Tuning a nanobody against a fluke enzyme

The nanobody covers a patch of helices and adjoining loops on adenine phosphoribosyltransferase from Calicophoron daubneyi. Methionine and leucine side chains lie there among charged residues, small polar groups and exposed backbone. All structures and outcomes here are computed, by assessing the interfaces of predicted complexes, rather than measured.

Target sequence: MSTDQCTSETSGSTGVQNGENNDQIAQINAAVGIVPDFPKPGIQFRDIFGIFKDPLVTQNLIDELMLLISKNVLSTNSKIDAVLGLDARGFLLGPVLALNLKCAFVPIRKVGKLPGNCFSTSYDLEYGSATVEIQADGLRQGDQVIIFDDVLATGGTVRAATDLVRKCGANPMAAIFIIELNELEGRKKIESADVSVHSLIKY

Starting nanobody: QVQLQESGGGLVQPGGSLRLSCAASGSSISDVFIGWYRQAPGKQREPVAISDVLGNPYYAEPVKGRFTISRDNAQNKVYLQMNSLKPEDTAVYYCWLNNQRQGIQSWGQGTQVTVSS

Predicted structure:
Amino acid sequence: MSTDQCTSETSGSTGVQNGENNDQIAQINAAVGIVPDFPKPGIQFRDIFGIFKDPLVTQNLIDELMLLISKNVLSTNSKIDAVLGLDARGFLLGPVLALNLKCAFVPIRKVGKLPGNCFSTSYDLEYGSATVEIQADGLRQGDQVIIFDDVLATGGTVRAATDLVRKCGANPMAAIFIIELNELEGRKKIESADVSVHSLIKY
Amino acid sequence: QVQLQESGGGLVQPGGSLRLSCAASGSSISDVFIGWYRQAPGKQREPVAISDVLGNPYYAEPVKGRFTISRDNAQNKVYLQMNSLKPEDTAVYYCWLNNQRQGIQSWGQGTQVTVSS
Repeated sequence: MSTDQCTSETSGSTGVQNGENNDQIAQINAAVGIVPDFPKPGIQFRDIFGIFKDPLVTQNLIDELMLLISKNVLSTNSKIDAVLGLDARGFLLGPVLALNLKCAFVPIRKVGKLPGNCFSTSYDLEYGSATVEIQADGLRQGDQVIIFDDVLATGGTVRAATDLVRKCGANPMAAIFIIELNELEGRKKIESADVSVHSLIKY
Repeated sequence: QVQLQESGGGLVQPGGSLRLSCAASGSSISDVFIGWYRQAPGKQREPVAISDVLGNPYYAEPVKGRFTISRDNAQNKVYLQMNSLKPEDTAVYYCWLNNQRQGIQSWGQGTQVTVSS
């Protein structure tokens, strides 16, 4: 959905790791590429596609995401009715998580990309605005949902997704990410909408 | 409605083994998330080993390779085999169940595991 990633990298990663016992997080993190000056000068782009080159690292990522969801969502809530994946990188693992949770997967896309009647909402970008949509019948009244994307940057797209979920009459319980860019403060934007934020790796 | 009863905790020396058992009543475990969390003194409750609705196990990093979760669907029980125990494994271990289809979640009362010389 959003392609804007901007960070000043610090060397102090604080992921939940102890040496040998957190080797999976270390493997996942090592597979994330850093592409300087993409798509613009001054940006340190976090490229998750390296993870998918190795099926063992991919499986470790899925396992860690399932443990994260269990700890932070399933342990305090009775059910998850759907996983909402954000266009486009949320689509890469969103359906896998939904399958393993035995619930629906529902895409949230940029305007004009979904068929049928849609709810839409707009949100501000660094330059201009964007509009995202969900199919109007994608969720049912009272559904309990989680939102998934690969990287939490400014949080604008995910915040817009929480608005769309509520327009459908559903409840966005949590947002789940592989990577969180702490300095962009996207967590605050999402939590202000009463949605908890959970991420595997924080920079 | 759903009740979970743990057993098998106790005092064990480092390097030893224990097998925890959890008996479920009021719900079949065949199509549920079921497994084990633990809580050490002063720490938050954390997942240890979780079996998803398809039976796939997920293990927390500190226990991977040492602990094994298993089910007996016919007896409606879940087990945690804990090998090569370390003092860091000392905690209250809780059985946990989440039935997504029925919207039901339940916690056991917990069983103490203490690993010390």

Numbering is sequential along each chain, not an antibody scheme. Every change is in the nanobody, and each mutant is built on and compared with the current lead, initially the starting design.

What do D31S, Y58F and N99G do together? Y58 in CDR2 rests against target D63, M66 and L67, while D31 in CDR1 grazes target K102 and N99 in CDR3 grazes target S78.

Prediction: They are expected to hurt and are dropped. F58 trades target L67 for N100. Binder Y37 gains a hydrogen bond to target S70, but binder E61 loses its bonds to the target backbone at D23 and Q24, which may outweigh that gain.

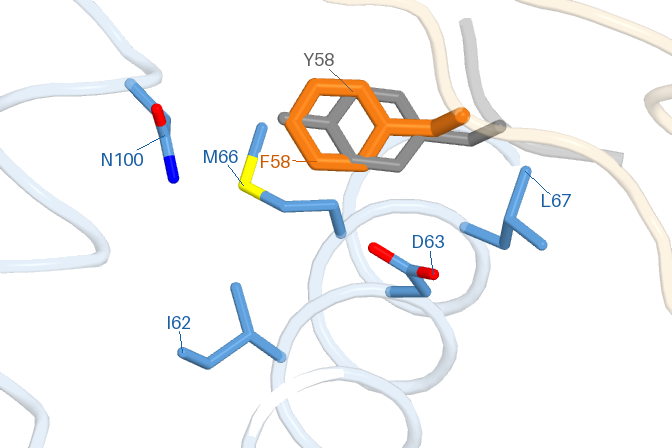
Y58F, with the old side chain gray and the new one orange, near target D63, M66, L67 and N100 in blue. Here and below, any dashes link polar atoms that lie close in one sampled model; the text goes by what most predictions agree on, which may be fewer bonds.

How do F33L, Y58K and G103T fare? F33 in CDR1 sits against target M66, L74 and L101, Y58 covers target D63, M66 and L67, and G103 in CDR3 brushes target S78 and K79.

Prediction: This mutant is predicted to diminish binding and is set aside. K58 forms a salt bridge with target D63 and T103 meets target K79, but L33 only skims the hydrophobic patch. The new contacts probably cannot repay the lost ring packing.

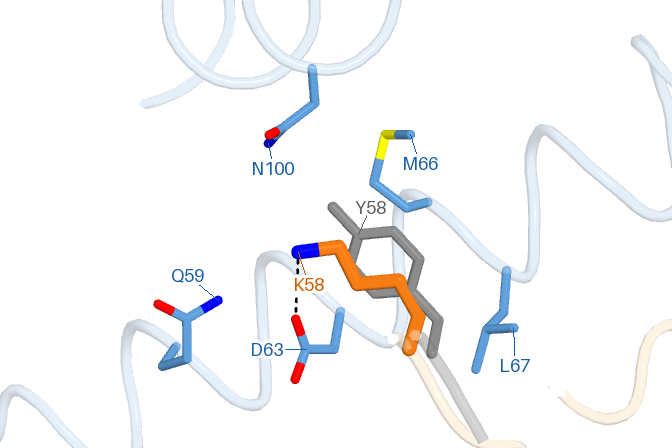
Y58K beside target D63, M66 and L67.

What follows from I50K in CDR2, where isoleucine lightly contacts target L67 and S70?

Prediction: It is expected to hurt greatly, so I50 stays. No reliable pose emerges, though a long, charged side chain plausibly fits poorly beside a leucine.

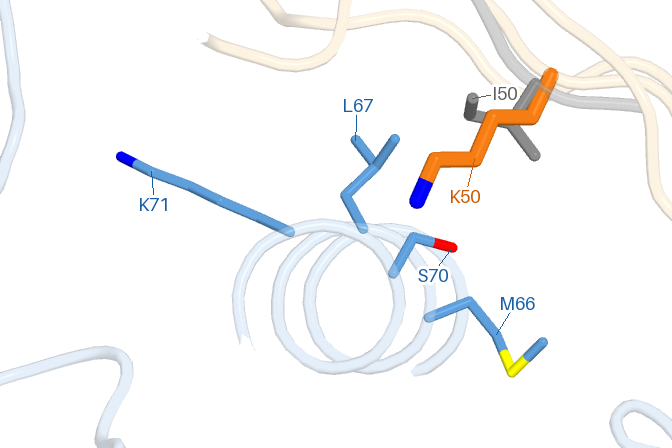
I50K laid onto the earlier design's pose, near target L67, S70 and K71.

What about D31N with Q100R? D31 grazes target K102, while Q100 in CDR3 lies along target K79 and hydrogen bonds to the backbone of target I80.

Prediction: The pair is predicted to diminish binding sharply and is discarded. The pose is too uncertain to give contacts. Arginine might be repelled by the nearby target lysines, but neither change is tested alone.

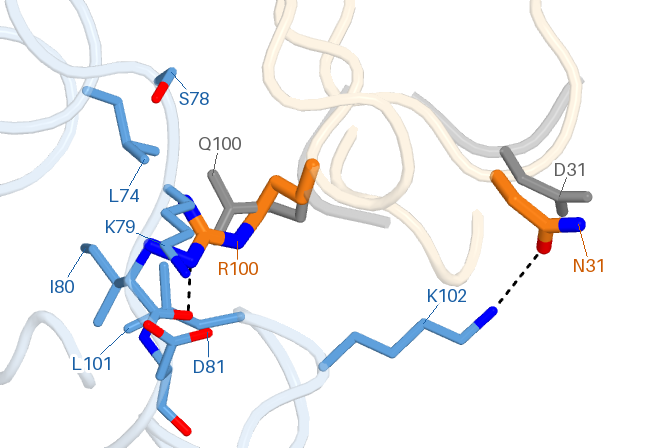
Q100R and D31N with target K79, I80 and K102.

How does the current lead respond to D31E and Y58N? D31 just reaches target K102, and Y58 lies on target D63, M66 and L67.

Prediction: These changes are expected to hurt and are not kept. E31 makes a salt bridge with target K102, and N58 retains the tyrosine's partners. A small amide likely covers them less well than a ring.

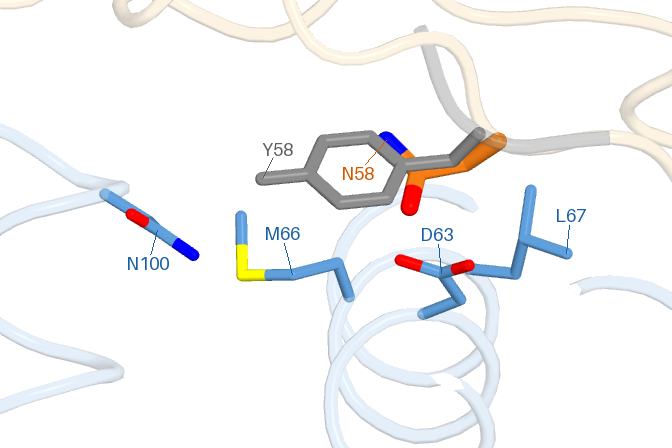
Y58N facing target D63, M66 and L67.

What does V53P do in CDR2, where valine leans on target K102?

Prediction: It is predicted to boost binding, and this mutant becomes the current lead. P53 touches the same lysine, so contacts do not explain the gain. Proline may steady the loop by restricting its backbone.

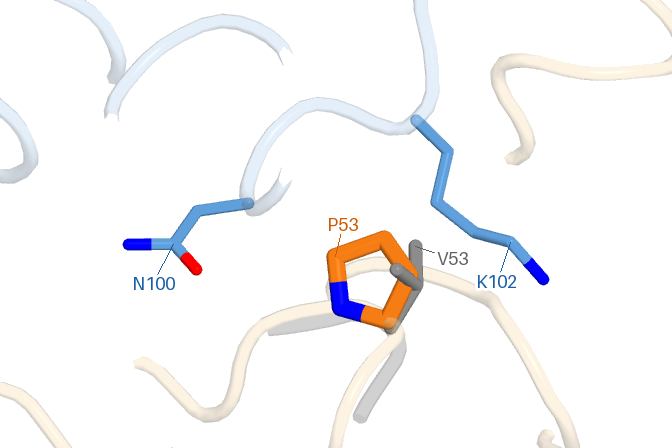
V53P near target N100 and K102.

What is the effect of Y58F alone? In the current lead, Y58 contacts target D63, M66 and L67 and also hydrogen bonds to target N100.

Prediction: The change is expected to hurt, and tyrosine stays. F58 preserves the packing but lacks the hydroxyl, so the missing bond to target N100 is the likely cost.

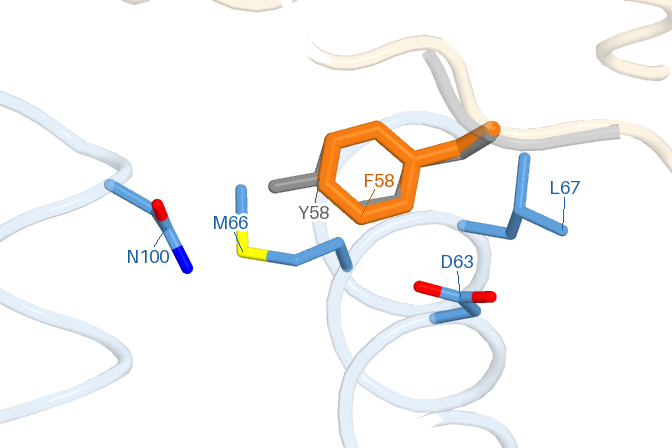
Y58F among target D63, M66, L67 and N100.

What happens with G103K, where glycine makes only glancing contact with target K79?

Prediction: Binding is predicted to diminish, so glycine remains. K103 presses against target K79, and binder N98 loses a hydrogen bond to the backbone of target S78. Repulsion between the lysines may contribute.

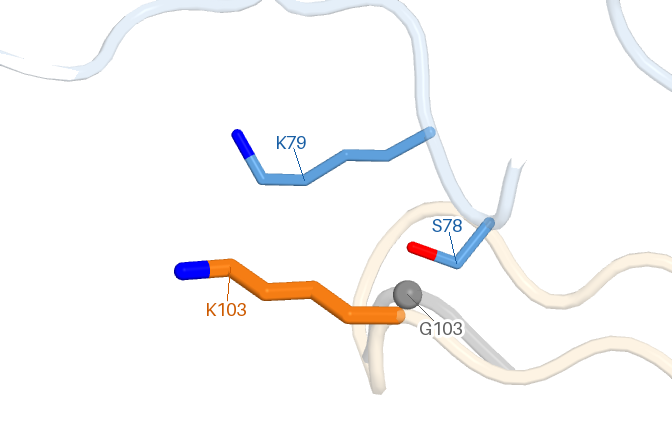
G103K next to target S78 and K79.

How do L54Y and Q105N act together? L54 in CDR2 touches target L99, while Q105 in CDR3 rests on target S75 and hydrogen bonds to its backbone.

Prediction: They are expected to help, and both enter the current lead. Y54 bonds to the backbone of target L99 and spreads across target L99, N100 and K102. The shorter N105 bonds to the target backbone at both L74 and S75. Either change could supply the gain.

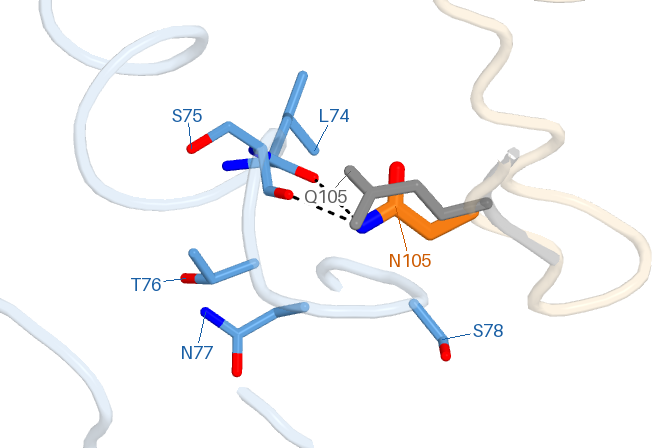
Q105N alongside target L74, S75 and S78.

What comes of P53L with Y54F? P53 contacts target K102, and Y54 spans target L99, N100 and K102, with a hydrogen bond to the L99 backbone.

Prediction: The combination is predicted to diminish binding and is left behind. L53 still meets target K102, but F54 keeps only its packing against target L99. A looser loop, the lost tyrosine contacts or both may be responsible.

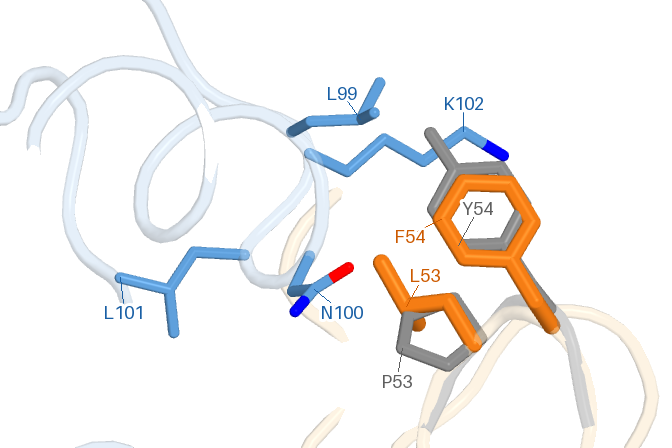
Y54F and P53L with target L99, N100 and K102.

What do I29V, D52N and Y58F yield? I29 in CDR1 has no consistent target contact, and D52 in CDR2 grazes target N100. Y58 hydrogen bonds to that asparagine while covering target D63, M66 and L67.

Prediction: Together they are predicted to boost binding, and all three carry forward. N52 hydrogen bonds to both backbone and side chain of target N100, F58 lies against target D63, M66 and N100, and V29 stays out of contact. Binder Y37 and Q44 gain bonds to target S70 and K71, respectively, although binder Y54 leaves target L99 and binder D31 loses a salt bridge to target K102. N52 may make the hydroxyl at 58 dispensable, but no mutant isolates it.

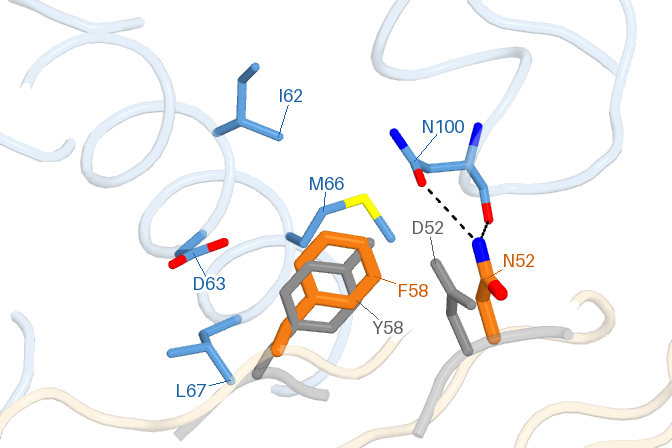
Y58F and D52N around target D63, M66 and N100.

How do F33L, I50E and Y54T compare with the current lead? F33 contacts target M66, L74 and L101, I50 now rests on target S70, and Y54 on target K102.

Prediction: They are expected to hurt severely and are dropped. E50 bonds to target S70 and touches target L67, but L33 and T54 hardly reach the surface, and the newly gained bonds from binder Y37 and Q44 vanish. Lost aromatic packing and a charge beside leucine are plausible causes.

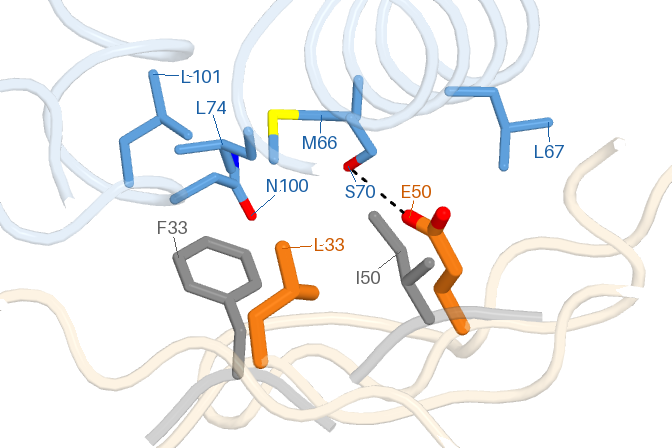
I50E and F33L near target M66, L67, S70 and L74.

What about F58T with N105Q? F58 covers target D63, M66 and N100, and N105 bonds to the backbone of target L74 and S75.

Prediction: Binding is predicted to diminish greatly, and the current lead stands. T58 touches only target D63 and L67, while Q105 lies against target S75 and S78 but loses the bond to target L74. Both the missing ring and the longer amide may matter.

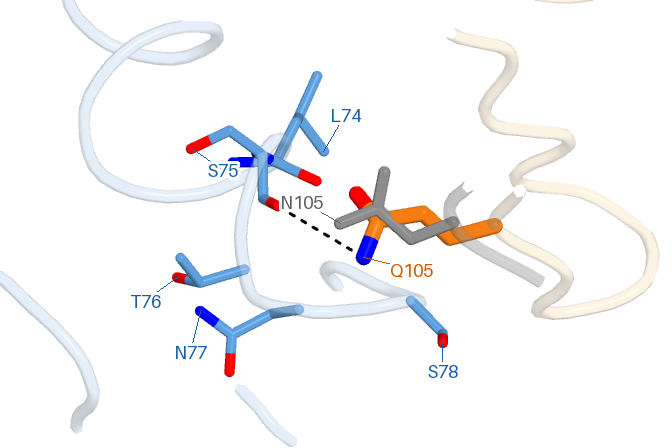
N105Q beside target L74, S75 and S78.

What does Y54F do alone, now that the tyrosine rests on just target K102?

Prediction: Binding is expected to stay about level, and Y54 is retained. F54 contacts target L99 and K102, suggesting that the hydroxyl adds little in this setting.

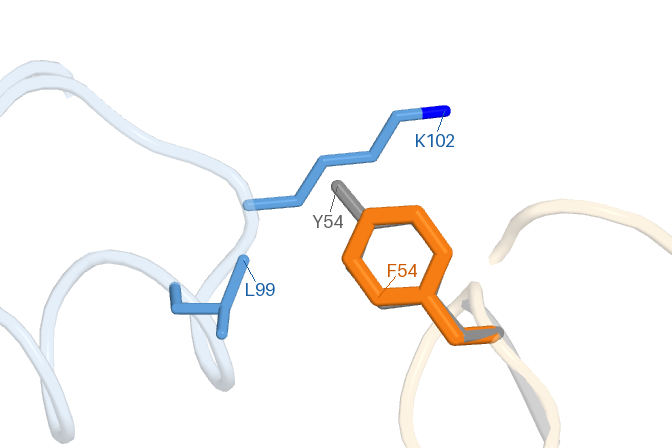
Y54F with target L99 and K102.

How do Y54W and Q100V fare? Y54 leans on target K102, while Q100 lies along target K79 and bonds to the backbone of target I80 and L101.

Prediction: This pair is expected to hurt badly and is discarded. No dependable pose is found. Valine cannot make glutamine's side-chain hydrogen bonds and tryptophan may be too bulky, but their effects cannot be separated.

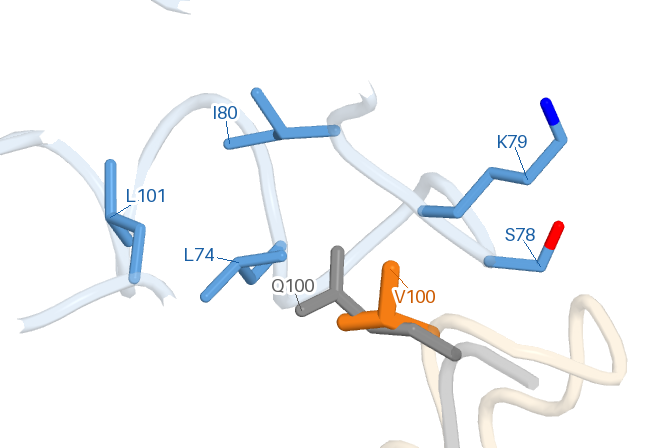
Q100V laid onto the earlier design's pose, near target K79, I80 and L101.

What results from F58L and Y59F in CDR2? F58 sits on target D63, M66 and N100, and Y59 brushes target L67.

Prediction: The mutant is predicted to diminish binding and is not adopted. L58 exchanges target N100 for L67, which F59 still only brushes. The nanobody shifts and loses contacts with target S70 and K71, perhaps because leucine seats it differently than a flat ring does.

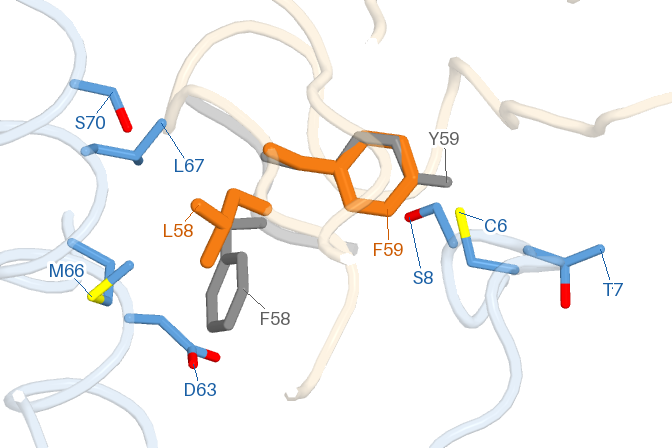
F58L and Y59F, with the old binder laid onto the new pose, near target D63, M66, L67 and S70.

The best design overall carries I29V, D52N, V53P, L54Y, Y58F and Q105N. Together these are predicted to boost binding greatly over the start, with a confidently modelled interface.

Final nanobody: QVQLQESGGGLVQPGGSLRLSCAASGSSVSDVFIGWYRQAPGKQREPVAISNPYGNPFYAEPVKGRFTISRDNAQNKVYLQMNSLKPEDTAVYYCWLNNQRQGINSWGQGTQVTVSS

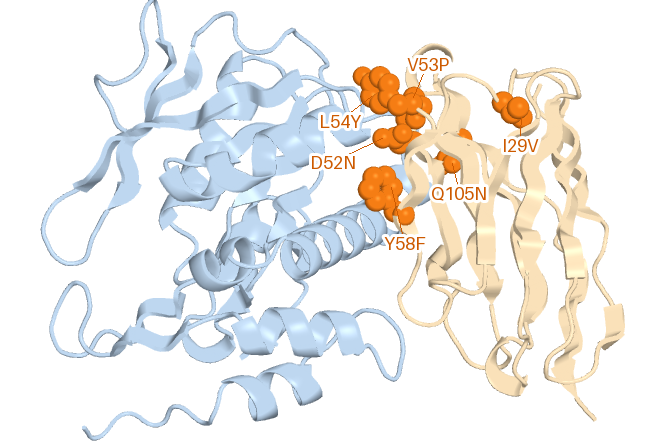
The final complex, with the target pale blue, the binder pale orange and side chains that differ from the start as orange spheres.

On this target, the predictions favor aromatic rings on the hydrophobic patch: binder F33 against target M66, L74 and L101, and a ring at binder 58 over target D63 and M66. They also favor a hydrogen bond to target N100, from Y58 or from N52 alongside F58. Near target K102, proline suits binder 53, and tyrosine or phenylalanine suits 54.

Neutral amides at binder 98, 100 and 105 suit the exposed target backbone around L74 to I80, while framework Y37, Q44 and E46 engage target S70 and K71. The predictions argue against a charge at binder 50 and added positive charge near target K79. Less certainly, because the changes come in combinations, they disfavor replacing Q100 or putting smaller, nonaromatic side chains at 33, 54 and 58.